The binder in this walk-through, a nanobody, covers a patch of helices and loops on a bacterial GIY-YIG nuclease family protein. The patch mixes exposed aromatic rings with acidic and basic side chains. All structures and binding outcomes here come from computation, and none from experiment.

Target sequence: MLEPDSAPTCRVYIVELDPAVLSERKFVNANPRYVPGKLCLYVGSTALTPAERFANHRRGHKANRFVTRYGIRLRPDFYRHYPPMGRLEAELTEREAALELRAEGFGVWFNV

Starting nanobody: EVQLVESGGGLVQAGGSLRLSCVASGITVSTSKLAWYRQPPGNERDWVATIGKTKIYYADSVKGRFTVSRDNAKNTLYLQMNSLEPEDTATYYCWDMFNDIWGQGTLVTVSS

Structure prediction before any mutation:
Amino acid sequence: MLEPDSAPTCRVYIVELDPAVLSERKFVNANPRYVPGKLCLYVGSTALTPAERFANHRRGHKANRFVTRYGIRLRPDFYRHYPPMGRLEAELTEREAALELRAEGFGVWFNV
Amino acid sequence: EVQLVESGGGLVQAGGSLRLSCVASGITVSTSKLAWYRQPPGNERDWVATIGKTKIYYADSVKGRFTVSRDNAKNTLYLQMNSLEPEDTATYYCWDMFNDIWGQGTLVTVSS
Repeated sequence: MLEPDSAPTCRVYIVELDPAVLSERKFVNANPRYVPGKLCLYVGSTALTPAERFANHRRGHKANRFVTRYGIRLRPDFYRHYPPMGRLEAELTEREAALELRAEGFGVWFNV
Repeated sequence: EVQLVESGGGLVQAGGSLRLSCVASGITVSTSKLAWYRQPPGNERDWVATIGKTKIYYADSVKGRFTVSRDNAKNTLYLQMNSLEPEDTATYYCWDMFNDIWGQGTLVTVSS
């Protein structure tokens, strides 16, 4: 089977994290504007469906450790408005969404 | 305290039009990330449209028929609904992403 062409079909997704993630020094240091009581979130992008990607995180496959350990559920209400996009655009959108949410007092992790 | 109050729902014939309002207090509509959702009777809440600072996003099912806008002077978000179909029947909600606050909703019934 020939390698499939990379489709520019990436989706931004957002995972709600257990507030226990606030025990993690790296997470807290990344979120100096965190407001107690606001959600803790992970923002990512993937060429899979968000559900497939979240499942991979939960089983530790190519996973972010905060999502593996603290991931509770996808929050489609935070990301369903994003259309599919190319990989570079998705990475920029991921960063923009994460920084936007941090500025509003959410605790947020994302891959740089 | 953030509050969102929807209004403008009612009974309308298929093919008709209706404009919904969401009056906000405690936030500034022009700098918020706001959305319209709808919940058909007996079904899950479904995304309709999202408006951020610079971009507006629509669900495929409403593109070309629905328009989101805002009036910054009245601190109000609007949903203009044209070419209404019976499947547009739902309770319509506005949602403020940054505060995770929902309005109480306004009922739209589209008769055939």

Residues are numbered sequentially along each chain, without an antibody numbering scheme. The target's patch centers on the stretch from R75 to P83, alongside helical E100 and E104 and loop residue K38. Each mutant is built on and compared with the baseline, the best design so far.

## Mutant 1: T31K/T54D

Neither of the binder's threonines, T31 in CDR1 and T54 in CDR2, touches the target consistently. Making them charged is predicted to improve binding, and both changes enter the baseline. The new side chains also lack stable contacts, and the binder's Y37 loses its packing against target R80, so the contacts do not explain the gain.

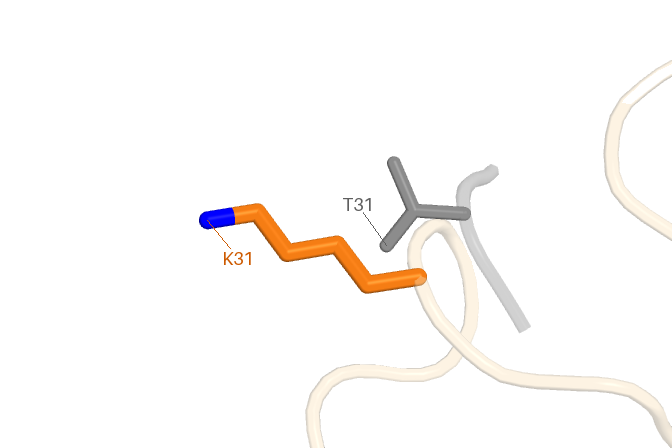
T31K has no target residue near enough to draw; close-ups show old side chains in gray, new ones in orange and target residues in blue. The close-ups each come from a single predicted structure, whose polar contacts are dashed; the text follows the consensus of the predictions, so the two can differ.

## Mutant 2: M97Y/F98R

In CDR3, M97 rests on target F78, while F98 lies against target E100, L101 and E104 and hydrogen-bonds through its backbone to K38. Predicted binding is far weaker with these changes, and the baseline stays. The model finds no reliable pose. Arginine might seem suited to the glutamates, but it removes a flat nonpolar surface; this pair alone cannot show which change is responsible.

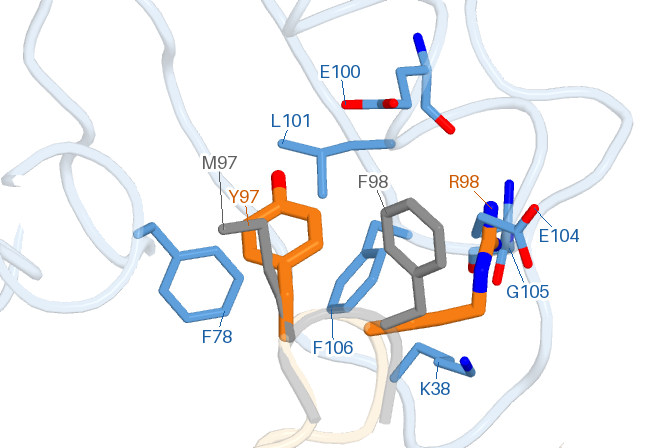
M97Y/F98R is overlaid on the baseline pose near target K38, F78, E100, L101 and E104.

## Mutant 3: T50N/F98Y

T50, in CDR2, sits against target H81, and F98 again starts beside target E100, L101 and E104. By the model, this mutant is much less likely to bind, so it is dropped. No trustworthy complex emerges. Both changes add polarity at packing positions, and either could be the cause.

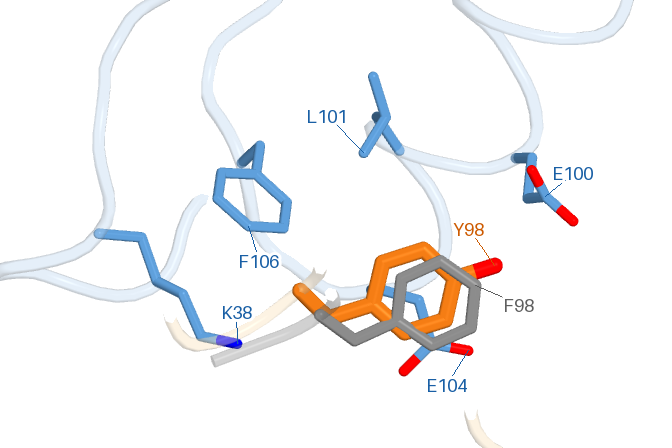
F98Y is overlaid on the baseline pose near target K38, E100, L101 and E104.

## Mutant 4: F98Y

Here the ring that meets target E100, L101 and E104 gains a hydroxyl, with no other change. Predicted binding is essentially unchanged, and the baseline keeps F98. Y98 preserves the backbone bond to K38 and adds a hydrogen bond to E100, but no longer packs against L101, plausibly an even trade. This tolerance points to T50N, alone or in combination, as the problem in mutant 3.

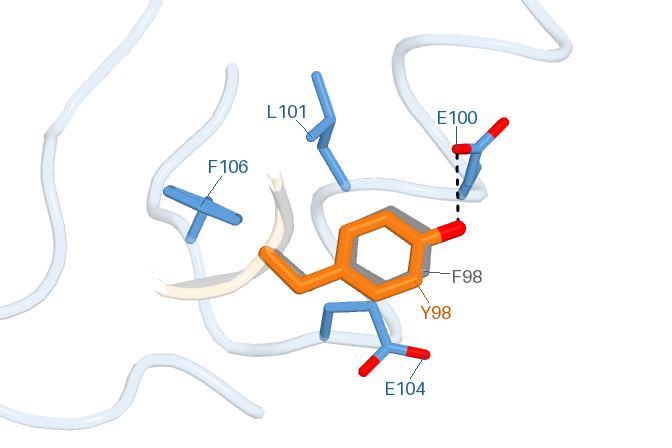
F98Y is shown with target E100, L101, E104 and F106.

## Mutant 5: M97Y

The methionine resting on target F78 becomes tyrosine, this time alone. The mutant outperforms in silico and becomes the baseline. Y97 lies against both F78 and H81 and hydrogen-bonds to the F78 backbone, while the binder's Y57 gains contact with target Y82 and P83.

There are losses too: the binder's Y37, D46 and W95 give up interactions with target D77, R80 and F78, respectively. A ring that spans neighboring target rings and offers a polar tip probably outweighs them. F98R now looks like the main liability in mutant 2.

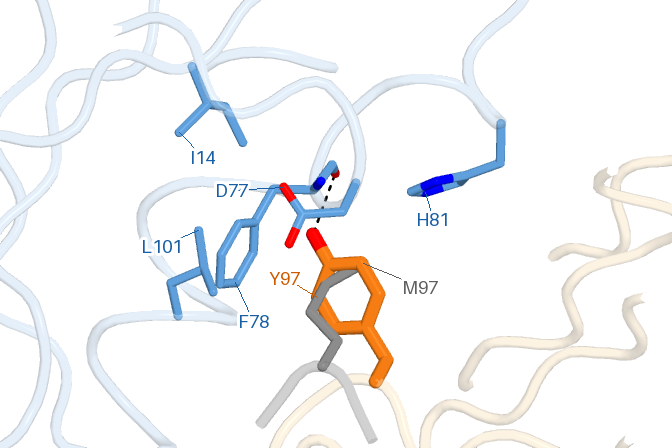
M97Y is shown with target D77, F78, H81 and L101.

## Mutant 6: Y57R

Y57, in CDR2, covers target H81, Y82 and P83. Replacing it with arginine is predicted to impair binding, so tyrosine stays. R57 still reaches H81 and P83 but misses Y82, and the binder's K33 loses its hydrogen bond to Y82. A flexible, charged chain may cover this surface less well than a ring does.

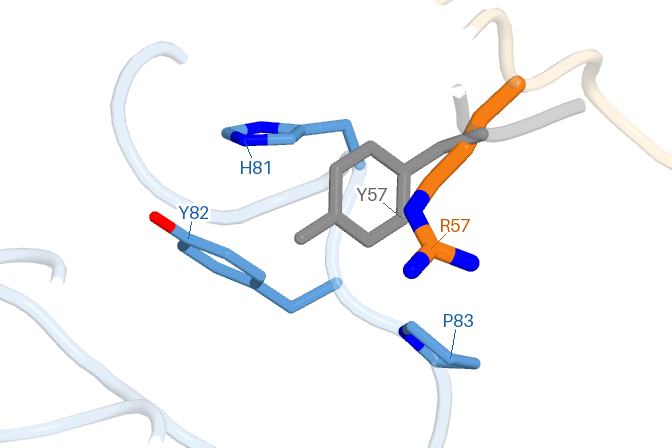
Y57R is shown with target H81, Y82 and P83.

## Mutant 7: Y57S

The same tyrosine over target H81, Y82 and P83 now shrinks to serine. This mutant underperforms in silico and is set aside. S57 only grazes H81, and is presumably too short to replace the ring's packing, despite keeping a hydroxyl.

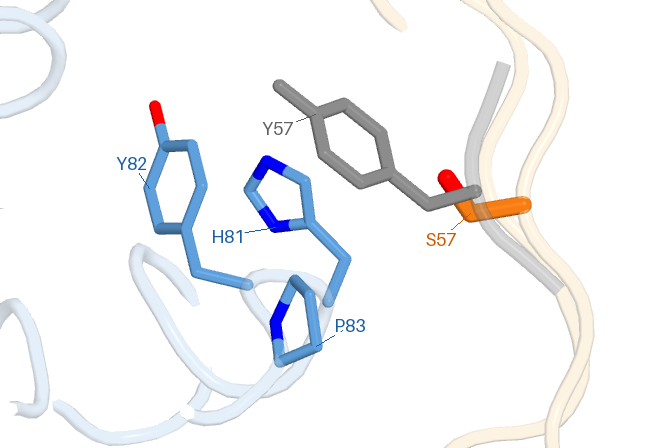
Y57S is shown beside target H81, Y82 and P83.

## Mutant 8: T50L/Y57I

Both T50 and Y57 touch target H81, with Y57 extending to Y82 and P83. With aliphatic residues at both positions, predicted binding is weaker, and the baseline holds. L50 and I57 each meet H81, but the nanobody shifts and its K33 loses hydrogen bonds to H81 and Y82. Hydrophobicity alone seems insufficient here, though the two effects cannot be separated.

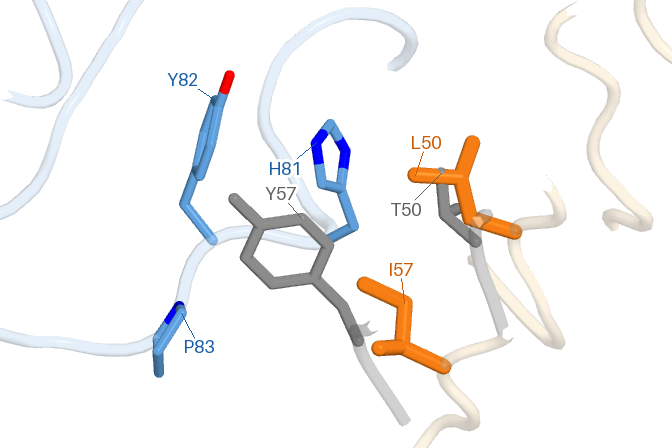
T50L/Y57I is shown with target H81, Y82 and P83.

## Mutant 9: Y57W

Tryptophan replaces the tyrosine lying across target H81, Y82 and P83. The mutant is about as likely to bind as the baseline, by the model, and is not adopted. W57 contacts H81 and Y82, while the binder's W95 regains target F78 and its D100 forms a salt bridge with R75. Set against arginine and serine, this suggests that position 57 favors a broad aromatic face.

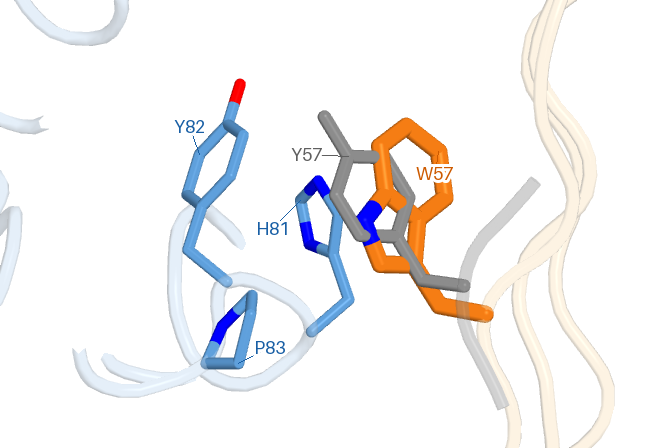
Y57W is shown with target H81, Y82 and P83.

## Mutant 10: Y57L/F98M

Two binder rings are exchanged: Y57, on target H81, Y82 and P83, and F98, on target E100, L101 and E104. The pair is predicted to impair binding severely and is discarded. The model cannot place the nanobody with confidence. Leucine and methionine remain nonpolar, so ring shape may matter at one or both sites.

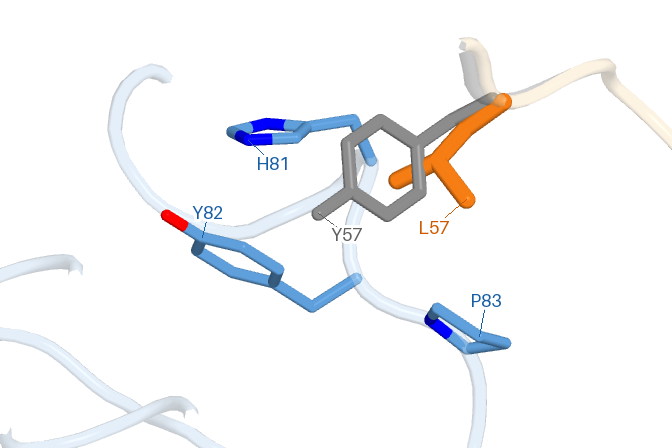
Y57L is overlaid on the baseline pose near target H81, Y82 and P83.

## Mutant 11: K33Y/Y97I/F98D

K33, in CDR1, hydrogen-bonds to target H81 and Y82 and forms a salt bridge with E100. Y97 meets target F78 and H81, and F98 meets E100, L101 and E104. The triple mutant underperforms drastically in silico, leaving the baseline intact. It has no dependable pose. Losing the salt bridge, removing the CDR3 rings and putting aspartate near glutamates could each contribute.

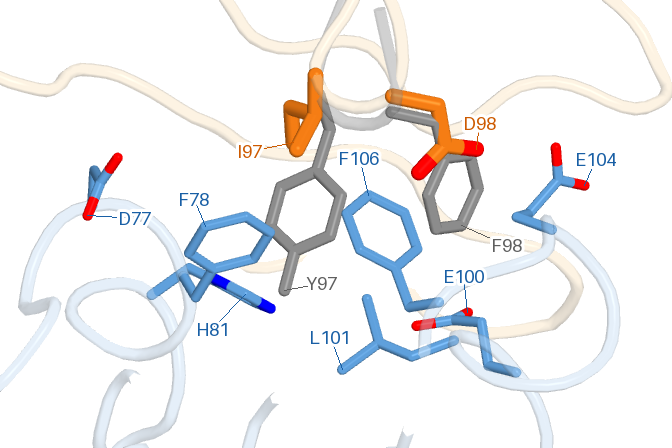
Y97I/F98D is overlaid on the baseline pose near target F78, H81, E100, L101 and E104.

## Mutant 12: S32A/K53R/Y57W

S32 in CDR1 and K53 in CDR2 make no lasting target contact, whereas Y57 covers target H81, Y82 and P83. Predicted binding stays about level, and none of the changes is kept. A32 and R53 remain uninvolved, and W57 rests on H81 alone. The result resembles Y57W by itself, suggesting that the other two changes matter little.

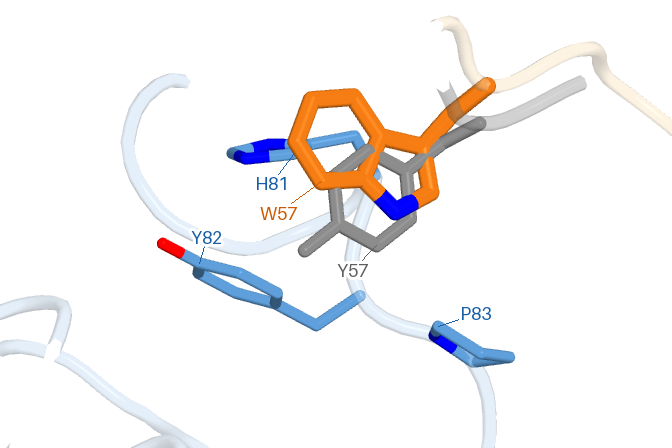
Y57W is shown next to target H81, Y82 and P83.

## Mutant 13: K33D

This change reverses the charge of the lysine that links target H81, Y82 and E100. By the model, the mutant is far less likely to bind, and K33 is retained. No convincing complex forms. Aspartate is probably too short for the same hydrogen bonds, and would face E100 with a like charge. Because it is a single change, this is direct computed evidence that position 33 matters.

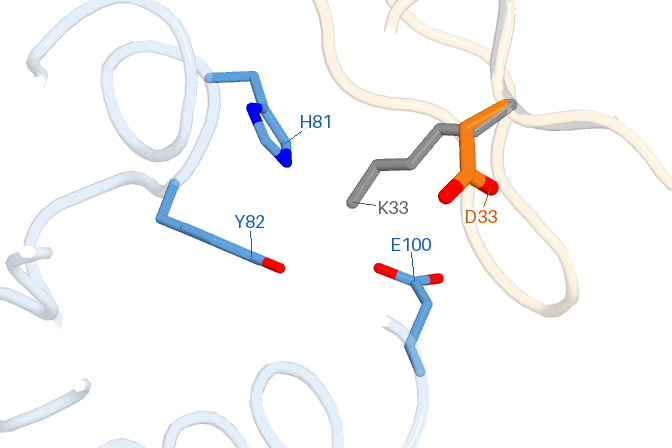
K33D is overlaid on the baseline pose near target H81, Y82 and E100.

## Mutant 14: T50F/Y57N

T50, against target H81, gains a ring, while Y57, across H81, Y82 and P83, loses one. Predicted binding is much weaker, so the baseline stands. F50 touches H81, but N57 has no persistent contact. As in mutant 8, the pose moves and the binder's K33 loses its bonds to H81 and Y82. Both mutants enlarge position 50, which may crowd H81, although both also remove Y57.

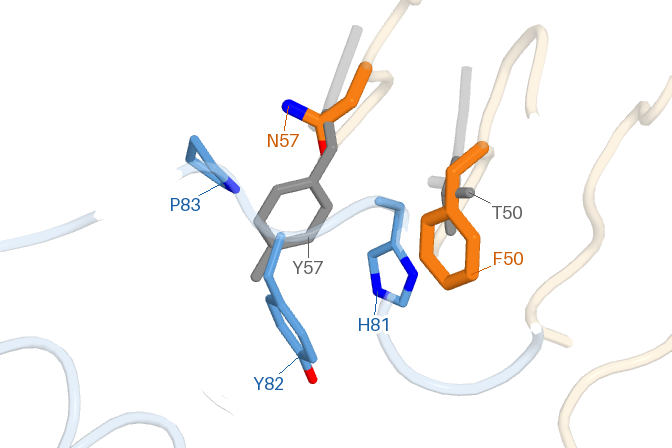
T50F/Y57N is shown with target H81, Y82 and P83.

## Mutant 15: K53R/Y57W/W95F

K53 has no regular target partner, Y57 covers target H81, Y82 and P83, and W95 in CDR3 only brushes target D77. Together these changes are predicted to improve binding, and all three join the baseline. F95 settles against D77 and F78, W57 rests on H81, and R53 grazes E104.

The binder's Y97 now hydrogen-bonds to H81 instead of the F78 backbone, its Y37 recovers the bond to the D77 backbone, and its D100 reaches L39. Since K53R and Y57W brought no gain in mutant 12, a better fit of the smaller ring at 95 is a plausible explanation, but W95F is never tested alone.

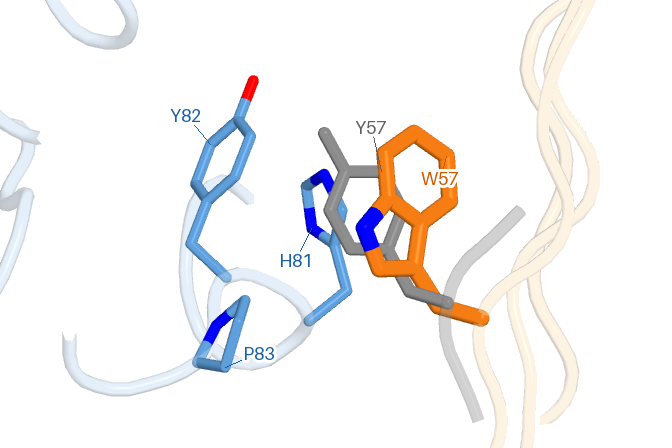
Y57W is shown together with target H81, Y82 and P83.

## Mutant 16: R53M/Y97R/D100S

R53 skims target E104, and Y97 engages target F78 and H81. The binder's D100, in CDR3, lies against target L39 and F78 and pairs with R75. In silico, the mutant underperforms by a wide margin and is not kept. Its placement is uncertain. Losing the ring at 97 or the salt bridge at 100 could explain this, but neither is isolated.

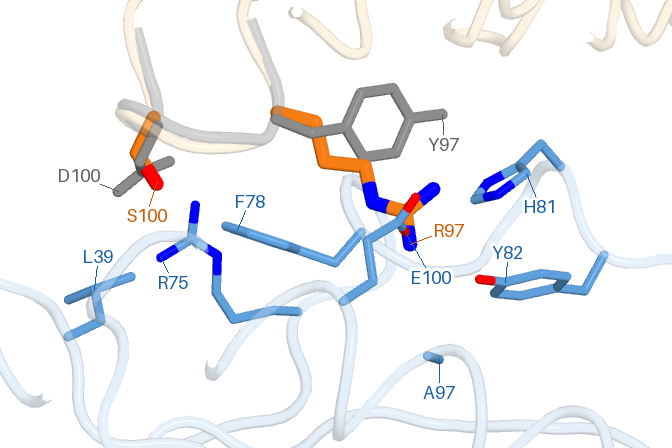
Y97R/D100S is overlaid on the baseline pose near target L39, R75, F78 and H81.

## The resulting design

The best design is mutant 15, carrying T31K/K53R/T54D/Y57W/W95F/M97Y. Its predicted binding is far stronger than that of the starting nanobody, and its interface is modelled with confidence.

Final nanobody: EVQLVESGGGLVQAGGSLRLSCVASGITVSKSKLAWYRQPPGNERDWVATIGRDKIWYADSVKGRFTVSRDNAKNTLYLQMNSLEPEDTATYYCFDYFNDIWGQGTLVTVSS

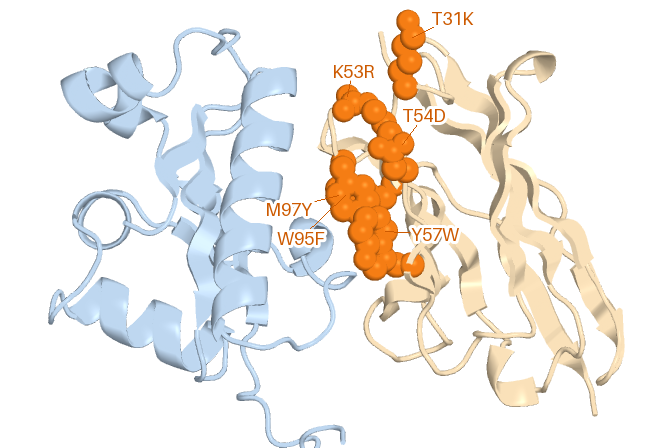
The final complex shows the target in pale blue, the binder in pale orange and side chains that differ from the start as orange spheres.

## What this target wants

The predictions favor surrounding target F78 and H81 with aromatic side chains: tyrosine at binder position 97, tyrosine or tryptophan at 57 and, less certainly, phenylalanine at 95. Position 98 accepts phenylalanine or tyrosine against target E100 and E104. Lysine at 33 ties H81 and Y82 to E100, and the small threonine at 50 appears worth keeping beside H81.

Around this core, the final model pairs the binder's D100 with target R75 and its framework D46 with R80. Framework Y37 and W102 meet target D77, and W47 meets R80 and H81.

The predictions disfavor an acid at 33, and arginine or serine at 57. With weaker evidence, drawn from combined changes, they also argue against replacing T50 or giving up the rings at 97 and 98.